The target was the putative protease YdeA from Clostridium, possibly a single domain of it: MKKEILVFIFDGYADWESAYICSELNGAETDYIVKTISIDKEPKVSMGGFRIIPDYSVIDHPKNFEMLLLIGGYAWSEQKNNAIKPVVEHAVQNHIHSSSNL

The starting binder was a 119-residue nanobody: QVQLVESGGGLVQAGGSLRLSCTASGRTFDDYSVAWFRQAPGKEREFLATVRLSEGDMYYMDSVKGRFTISRDKGKNTVYLQMDSLKPEDTAVYYCTAVNSTTNERDYWGQGTQVTVSS

Structure prediction before any mutation:
């Protein structure tokens, strides 16, 4: 049973900031699986042009996850992305590791 | 298909109160999370508060915490937003949305209801 690592994605997110760690964590020999979470379930387009359909909406986020990765990007400061705050609060309250951008 | 309808908006004086309703039709959403957003003219849509209906856990943004309260009537498939101590800066179109991340469904959105707070 693999533990979920949540990566917060949004339009304009910086693909490279999470690319290495996601590849390492999402390997066949790990106890982890990488899942994406965003402000809604609509496709998001990265800075690199990849279209990603989020696994989760922040509004209906999973309660059990191992880590929350917050990455940077062009649109990070947009007001709509404040909707990640319930997930961050949940992680803090439950002592789940959060990692903000590099 | 689920359809969401917001209601209860209107004109109110500063310091006043309104109760907004978000009613779903087509199915129950007891396994959904419901969120409230608002959008003032010329501004981005703003997240306000959310409730996970299966468990009742709620989150409020600091801008509305203590003034706004989510409740539900499970018999009417309705989520409410009680808005107290209203300020002119609360003037906006208010939207509800419902989502269940375990399905392949898109987020459901209402059409919005106007709230105007006069000074």
């Amino acid at each position: 049973m693999k533990k979920e690592i949540l990566v917060f994605i949004f339009d304009g997110y910086a693909d490279w900031e999470s690319a290495y760690i996601c590849s390492e964590l999402n390997g066949a020999e790990t106890d982890y699986i990488v899942k994406t979470i965003s402000i809604d379930k609509e496709p998001k387009v990265s800075m690199g042009g990849f279209r990603i359909i989020p696994d989760y909406s922040v509004i209906d986020h999973p309660k059990n996850f191992e880590m929350l990765l917050l990455i940077g990007g062009y649109a990070w400061s947009e007001q709509k992305n404040n909707a990640i705050k319930p997930v961050v609060e949940h992680a803090v309250q439950n002592h789940i590791h959060s990692s903000s951008n590099l | 298909q689920v359809q969401l309808v917001e209601s209860g908006g209107g004109l109110v004086q500063a310091g006043g109160s309104l109760r907004l309703s978000c009613t779903a039709s087509g199915r129950t959403f007891d396994d959904y999370s419901v969120a409230w957003f608002r959008q003032a003219p010329g501004k981005e849509r703003e997240f306000l508060a959310t409730v996970r209906l299966s468990e009742g856990d709620m989150y409020y943004m600091d801008s509305v915490k203590g003034r706004f309260t989510i409740s539900r009537d499970k018999g009417k498939n309705t989520v409410y937003l009680q808005m107290d101590s209203l300020k002119p800066e609360d003037t906006a179109v208010y939207y509800c949305t419902a989502v269940n991340s375990t399905t392949n469904e898109r987020d459901y959105w209402g059409q919005g209801t106007q709230v105007t707070v006069s000074s």

Residues are numbered sequentially along each chain, without an antibody numbering scheme. Everything said here about structures and binding was computed, and none of it was measured.

The site on the target combined loop residues, from Ile39 to Glu42 and from Asp55 to Lys63, with a helical stretch from Lys80 to His90. At the start, the binder's Ser33, Ala35, Phe37 and Val99 gathered around the target's Ile59, while its CDR2 loop reached toward the target's Asp60, Lys63 and helix. Each step made one or two swaps in the parent sequence, the best binder up to that point.

The first step swapped Glu55 to Thr in CDR2 and Asn100 to Tyr in CDR3, and was predicted to make binding far weaker. Glu55 had formed a salt bridge with the target's Lys63, which neutral threonine could not replace, while Asn100 had only grazed the target's Asp60. The variant had no reliable pose, and neither swap could be blamed alone.

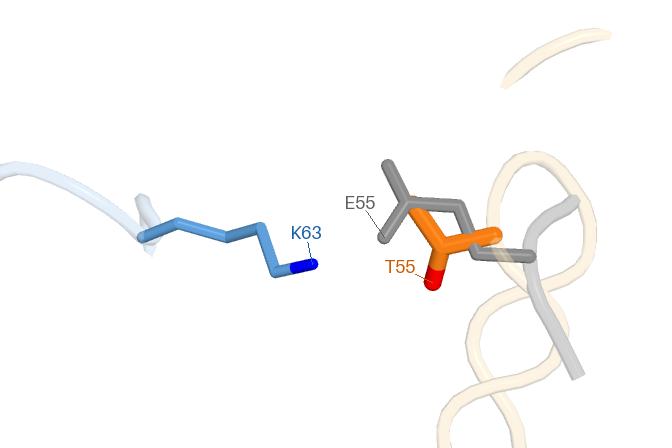
Glu55 to Thr beside the target's Lys63, with the old side chain in gray, the new one in orange and target residues in blue. Dashes in these pictures mark polar contacts in a single prediction; the text follows the consensus of the predictions, so the two can differ.

Val99 to Ile, in CDR3, was assessed next, and the computed verdict was strongly detrimental. Valine had packed against the target's Ser57 and Ile59. Isoleucine adds just one carbon, yet no dependable pose emerged, and the contacts did not explain so large an effect.

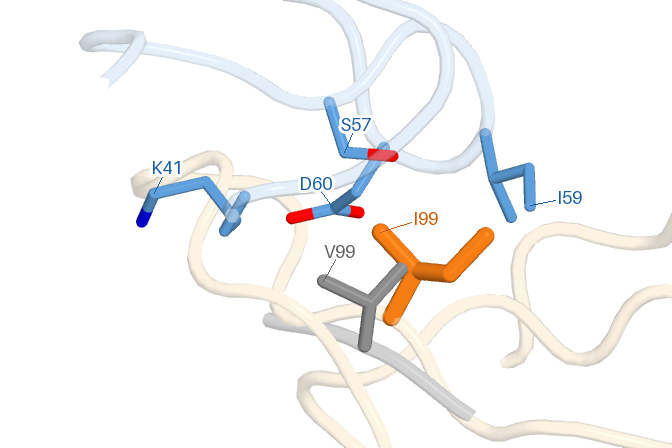
Val99 to Ile, laid onto the parent's pose near the target's Lys41, Ser57, Ile59 and Asp60.

With Tyr32 to Pro in CDR1 and Tyr59 to Val in CDR2, the modelled binder fell far below the parent sequence. Tyr32 had made no steady contact, but Tyr59 had lain against Lys85, Pro86 and Glu89 of the target's helix. The variant could not be placed with confidence. Valine may have been too short to reach, or proline may have distorted CDR1.

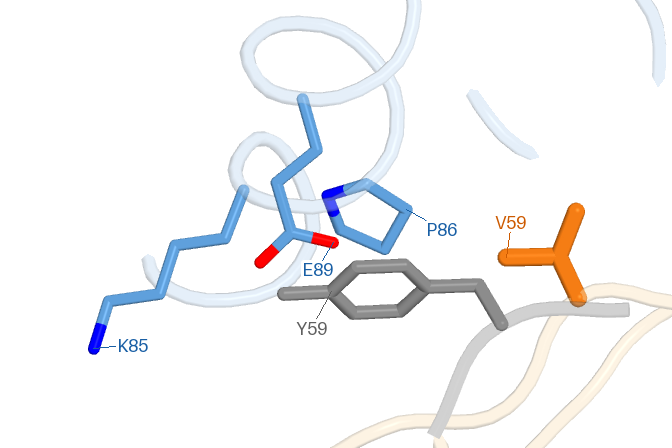
Tyr59 to Val beside the target's Lys85, Pro86 and Glu89.

Swapping Asp107 to Gln in CDR3 was expected to make binding tighter. The aspartate had pressed its negative charge against the target's Asp40. Glutamine kept that packing, probably relieved the repulsion, and added a hydrogen bond to the backbone of the target's Lys41. Elsewhere, the binder's Thr50 came to rest on the target's Ile59, and its Glu44 moved away from the like charge of the target's Glu78. This variant became the parent sequence.

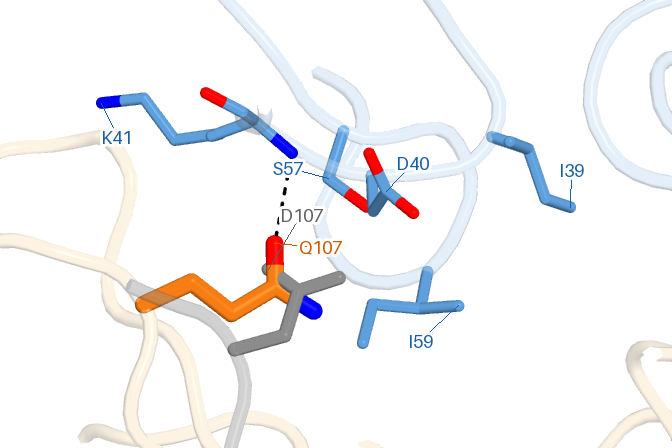
Asp107 to Gln among the target's Ile39, Asp40, Lys41, Ser57 and Ile59.

The next step paired Thr50 to Met in CDR2 with Ser101 to Lys in CDR3, and the predicted verdict was detrimental. Methionine packed on the target's Ile59, as threonine had. Serine had made several hydrogen bonds with the target's Asp60 and touched its Tyr56, whereas lysine kept only a backbone bond and packing with Asp60. No salt bridge appeared, suggesting that an opposite charge is of little use unless suitably placed.

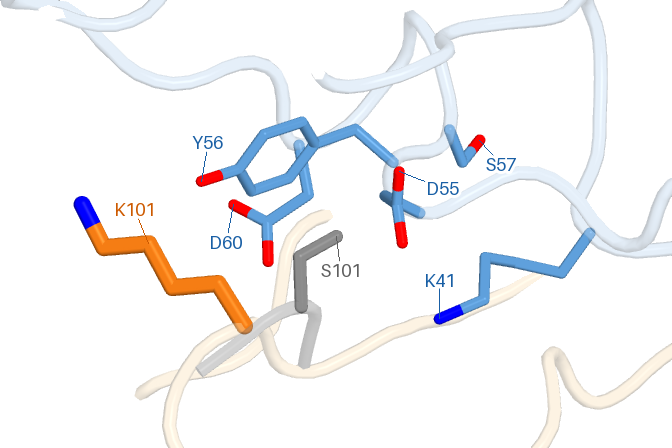
Ser101 to Lys near the target's Lys41, Asp55, Tyr56, Ser57 and Asp60.

With Arg52 to Tyr in CDR2 and Asn104 to Arg in CDR3, the binder was predicted to outperform the parent sequence. Arg52 had formed a salt bridge with the target's Asp60 but also sat against its positive Lys63. Tyrosine instead packed on the target's Ile59 and His61. Arg104, where asparagine had made no lasting contact, took over the bridge to Asp60, packed on the target's Tyr56 and made a backbone hydrogen bond with its Lys41. The pair seemed to preserve the bridge while removing a repulsion, and both swaps were carried forward.

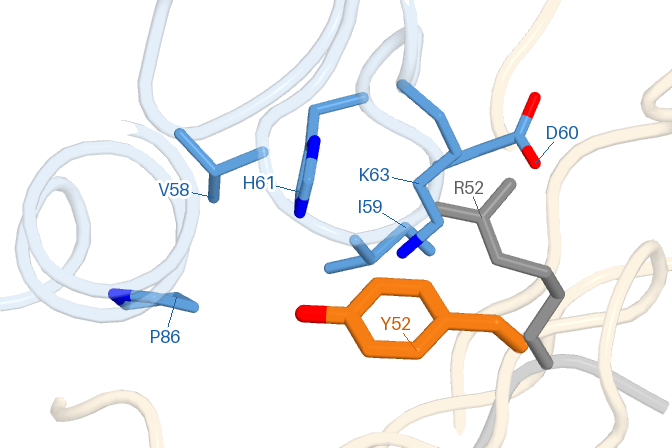
Arg52 to Tyr near the target's Val58, Ile59, Asp60, His61, Lys63 and Pro86.

Swapping Thr50 to Asn, together with Ala98 to Gly in CDR3, was expected to weaken binding greatly. Thr50 had by now both packed on the target's Ile59 and hydrogen-bonded to its backbone. Asparagine kept only the packing, and the binder's Phe37 also lost contact with Ile59. Position 98 scarcely reached the target in either form, though glycine may have loosened the loop.

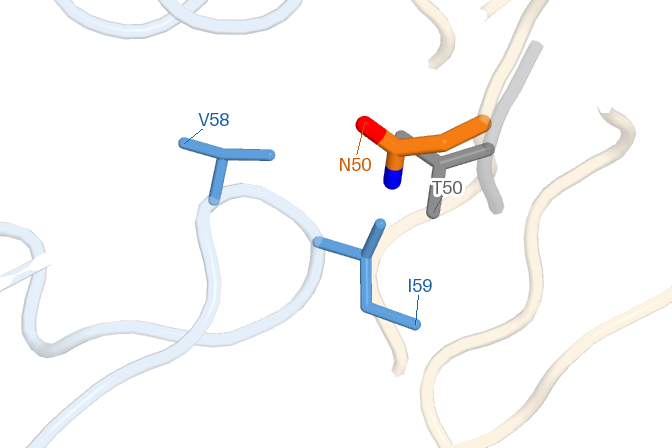
Thr50 to Asn beside the target's Val58 and Ile59.

For Tyr52 to His with Ala98 to Pro, the computed verdict was strongly detrimental. Tyrosine had covered the target's Ile59 and His61, while alanine only brushed Ile59. No trustworthy pose was found. The smaller ring may have packed less well, or proline may have strained the base of CDR3.

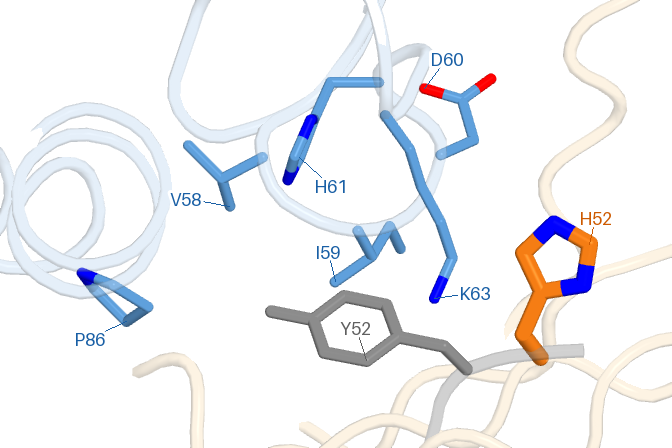
Tyr52 to His near the target's Val58, Ile59, Asp60, His61, Lys63 and Pro86.

With Arg104 to Ile alone, the modelled binder underperformed the parent sequence. Isoleucine made no steady contact, giving up the links to the target's Lys41, Tyr56 and Asp60. This single swap showed that Arg104 contributed in its own right, probably through both its reach and its positive charge.

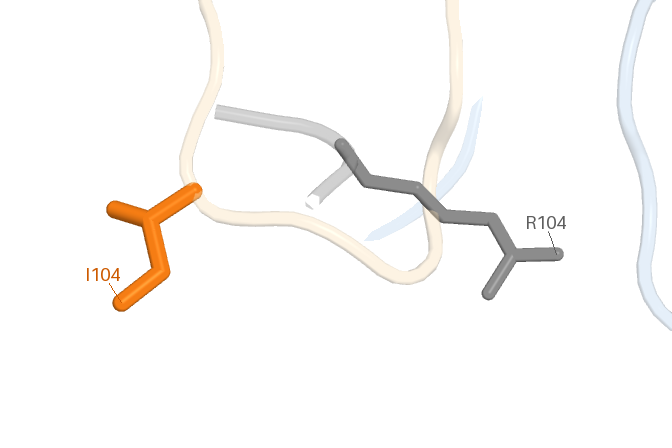
Arg104 to Ile, with the old binder laid onto the new pose and no target residue close enough to be drawn.

Introducing Thr50 to Trp and Gln107 to Arg was predicted to make binding much weaker. Thr50 had sat against the target's Ile59, and Gln107 had packed on the target's Asp40, Lys41 and Ile59, with hydrogen bonds to Ser57 and the Lys41 backbone. The variant lacked a reliable pose. Both replacements were larger, so crowding was plausible at either position.

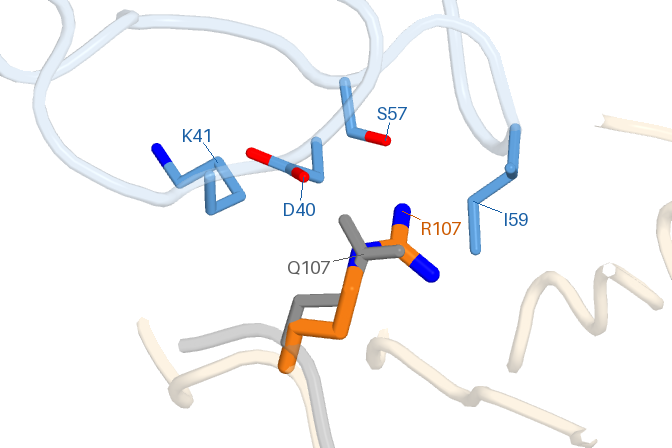
Gln107 to Arg, laid onto the parent's pose among the target's Asp40, Lys41, Ser57 and Ile59.

Thr97 to Trp and Ser101 to Val, both in CDR3, drew a strongly detrimental prediction. Thr97 had only skimmed the target's Ile59, while Ser101 had hydrogen-bonded to its Asp60. Valine has no hydroxyl for that bond, and tryptophan added considerable bulk, but without a dependable pose the two effects could not be separated.

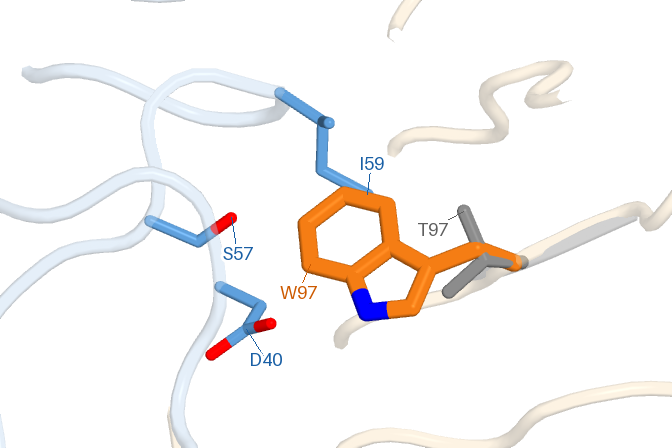
Thr97 to Trp, laid onto the parent's pose near the target's Asp40, Ser57 and Ile59.

With Ala35 to Leu in CDR1 and Tyr52 to Phe, the binder was predicted to fall well short of the parent sequence. Ala35 had packed directly on the target's Ile59, and Tyr52 on its Ile59 and His61. The variant could not be placed convincingly. Leucine may have filled space that Ile59 needed, although the missing tyrosine hydroxyl could also have mattered.

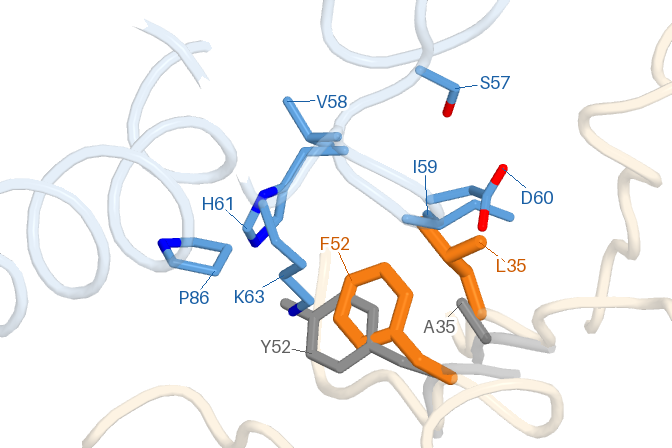
Tyr52 to Phe and Ala35 to Leu, laid onto the parent's pose near the target's Ser57 to His61, Lys63 and Pro86.

Val99 to Ile, repeated in the current parent sequence, was expected to leave binding about the same. Isoleucine retained valine's packing on the target's Ile59 and Asp60 and also reached its Lys41, to no evident benefit. The valine stayed. The contrast with the earlier attempt showed that a swap's predicted effect could depend on the surrounding sequence.

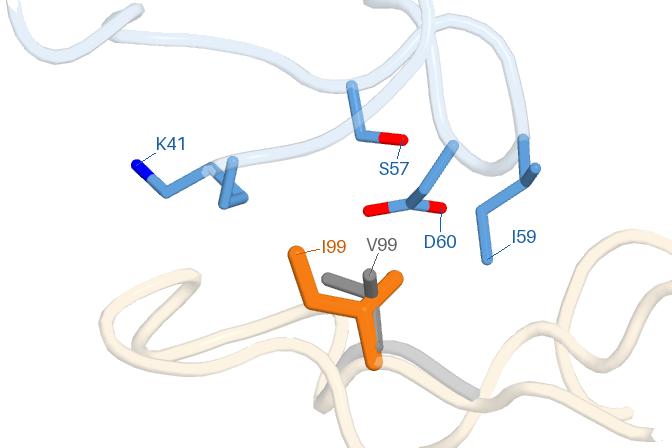
Val99 to Ile among the target's Lys41, Ser57, Ile59 and Asp60.

The following step combined Thr97 to Tyr with Gln107 to Asn, and the computed verdict was detrimental. Tyrosine gained packing on the target's Asp40 and Ile59. The shorter asparagine, however, touched only the target's Lys41 and lost both of glutamine's hydrogen bonds, and the binder's Arg104 lost its bridge to the target's Asp60. The added packing apparently did not repay these polar losses.

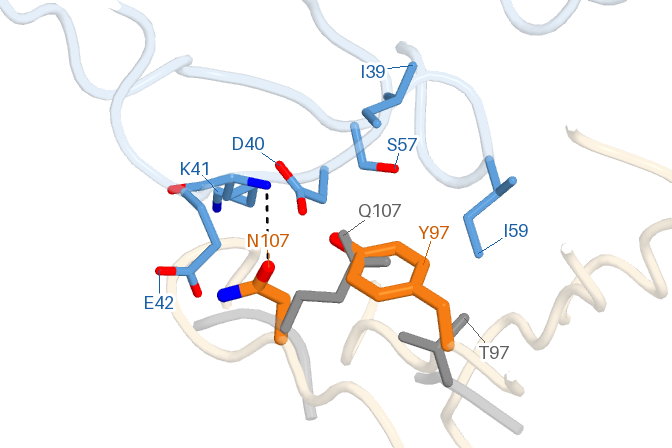
Gln107 to Asn and Thr97 to Tyr near the target's Ile39 to Glu42, Ser57 and Ile59.

With Ala98 to Gly and Glu105 to Gln, both in CDR3, the modelled binder did worse than the parent sequence. Before and after, these positions only grazed the target's Ile59 and Lys41, respectively. The contacts offered no explanation, though a more flexible loop was one possibility.

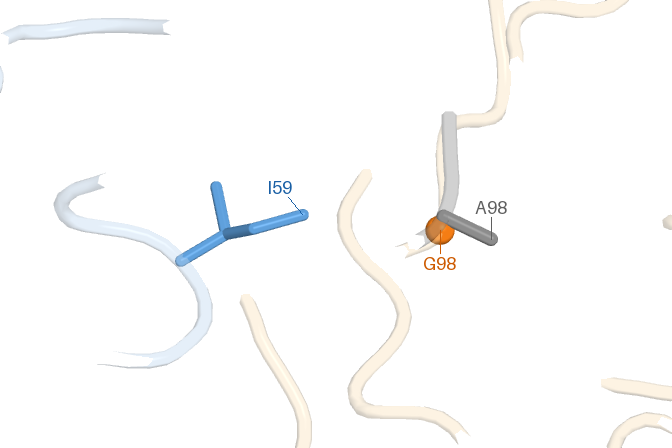
Ala98 to Gly beside the target's Ile59.

Swapping Glu55 to Asp and Tyr59 to Arg, both in CDR2, was predicted to tighten binding. Glu55 had lost its salt bridge to the target's Lys63 when positions 52 and 104 changed, and aspartate restored it. Tyr59 had packed along the target's helix and hydrogen-bonded to its Glu89. Arginine instead bonded to the target's His61 and His90 and packed on its Pro86 and His90. It also approached the like charge of Lys63, which the binder's Asp55 and Asp57 may have offset. Both swaps entered the parent sequence, their separate shares unknown.

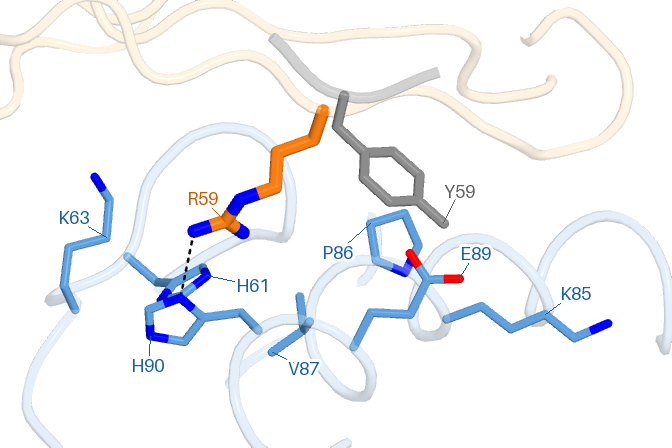
Tyr59 to Arg among the target's His61, Lys63, Lys85, Pro86, Val87, Glu89 and His90.

For Val99 to Gly with Gln107 to Asp, the predicted verdict was strongly detrimental. Glycine gave up most of valine's packing on the target's Ile59 and Asp60. Aspartate lost the hydrogen bond to the target's Lys41 backbone and put a negative charge near its Asp60, while the binder's Arg104 lost its contacts with the target's Lys41 and Tyr56. Lost packing and renewed repulsion probably both contributed.

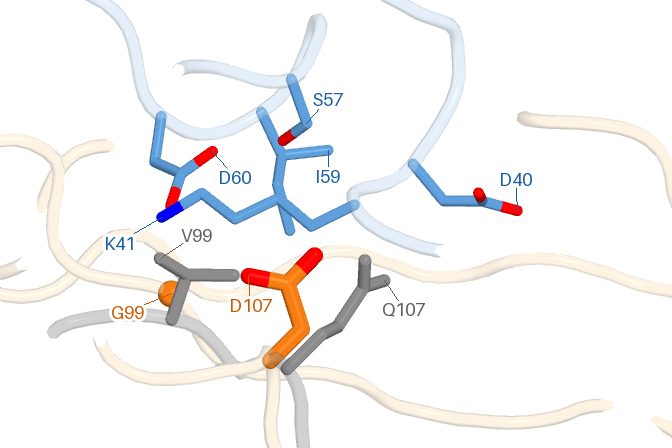
Gln107 to Asp and Val99 to Gly near the target's Asp40, Lys41, Ser57, Ile59 and Asp60.

The best design overall carried Arg52 to Tyr, Glu55 to Asp, Tyr59 to Arg, Asn104 to Arg and Asp107 to Gln. It had a confidently modelled interface and was predicted to bind far better than the starting nanobody.

Its sequence was: QVQLVESGGGLVQAGGSLRLSCTASGRTFDDYSVAWFRQAPGKEREFLATVYLSDGDMRYMDSVKGRFTISRDKGKNTVYLQMDSLKPEDTAVYYCTAVNSTTRERQYWGQGTQVTVSS

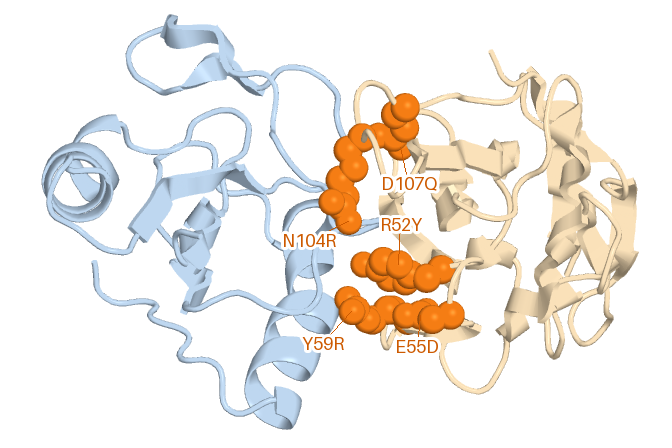
The whole final complex, with the target in pale blue, the binder in pale orange and the side chains that differ from the start as orange spheres.

The predictions favored a binder that enclosed the target's Ile59 with compact side chains at Ser33, Ala35, Thr50 and Val99, backed by the ring of Phe37. They favored meeting the target's Asp60 with the small hydroxyl groups of Ser33 and Ser101 and the long, positive side chain of Arg104. At binder position 107, between the target's acidic Asp40 and Asp60, neutral glutamine suited best, being long enough to bond to the Lys41 backbone. In CDR2, the preferred arrangement set Asp55 and Asp57 against the target's Lys63, Tyr52 by its His61 backbone, and Arg59 within reach of its His61 and His90.

The predictions disfavored an acid at binder position 107 and a hydrophobic replacement for Arg104. Less certainly, since these swaps came in pairs, they argued against much added bulk around the target's Ile59, removing the binder's hydroxyl at 50 or 101, and putting glycine or proline at the base of CDR3.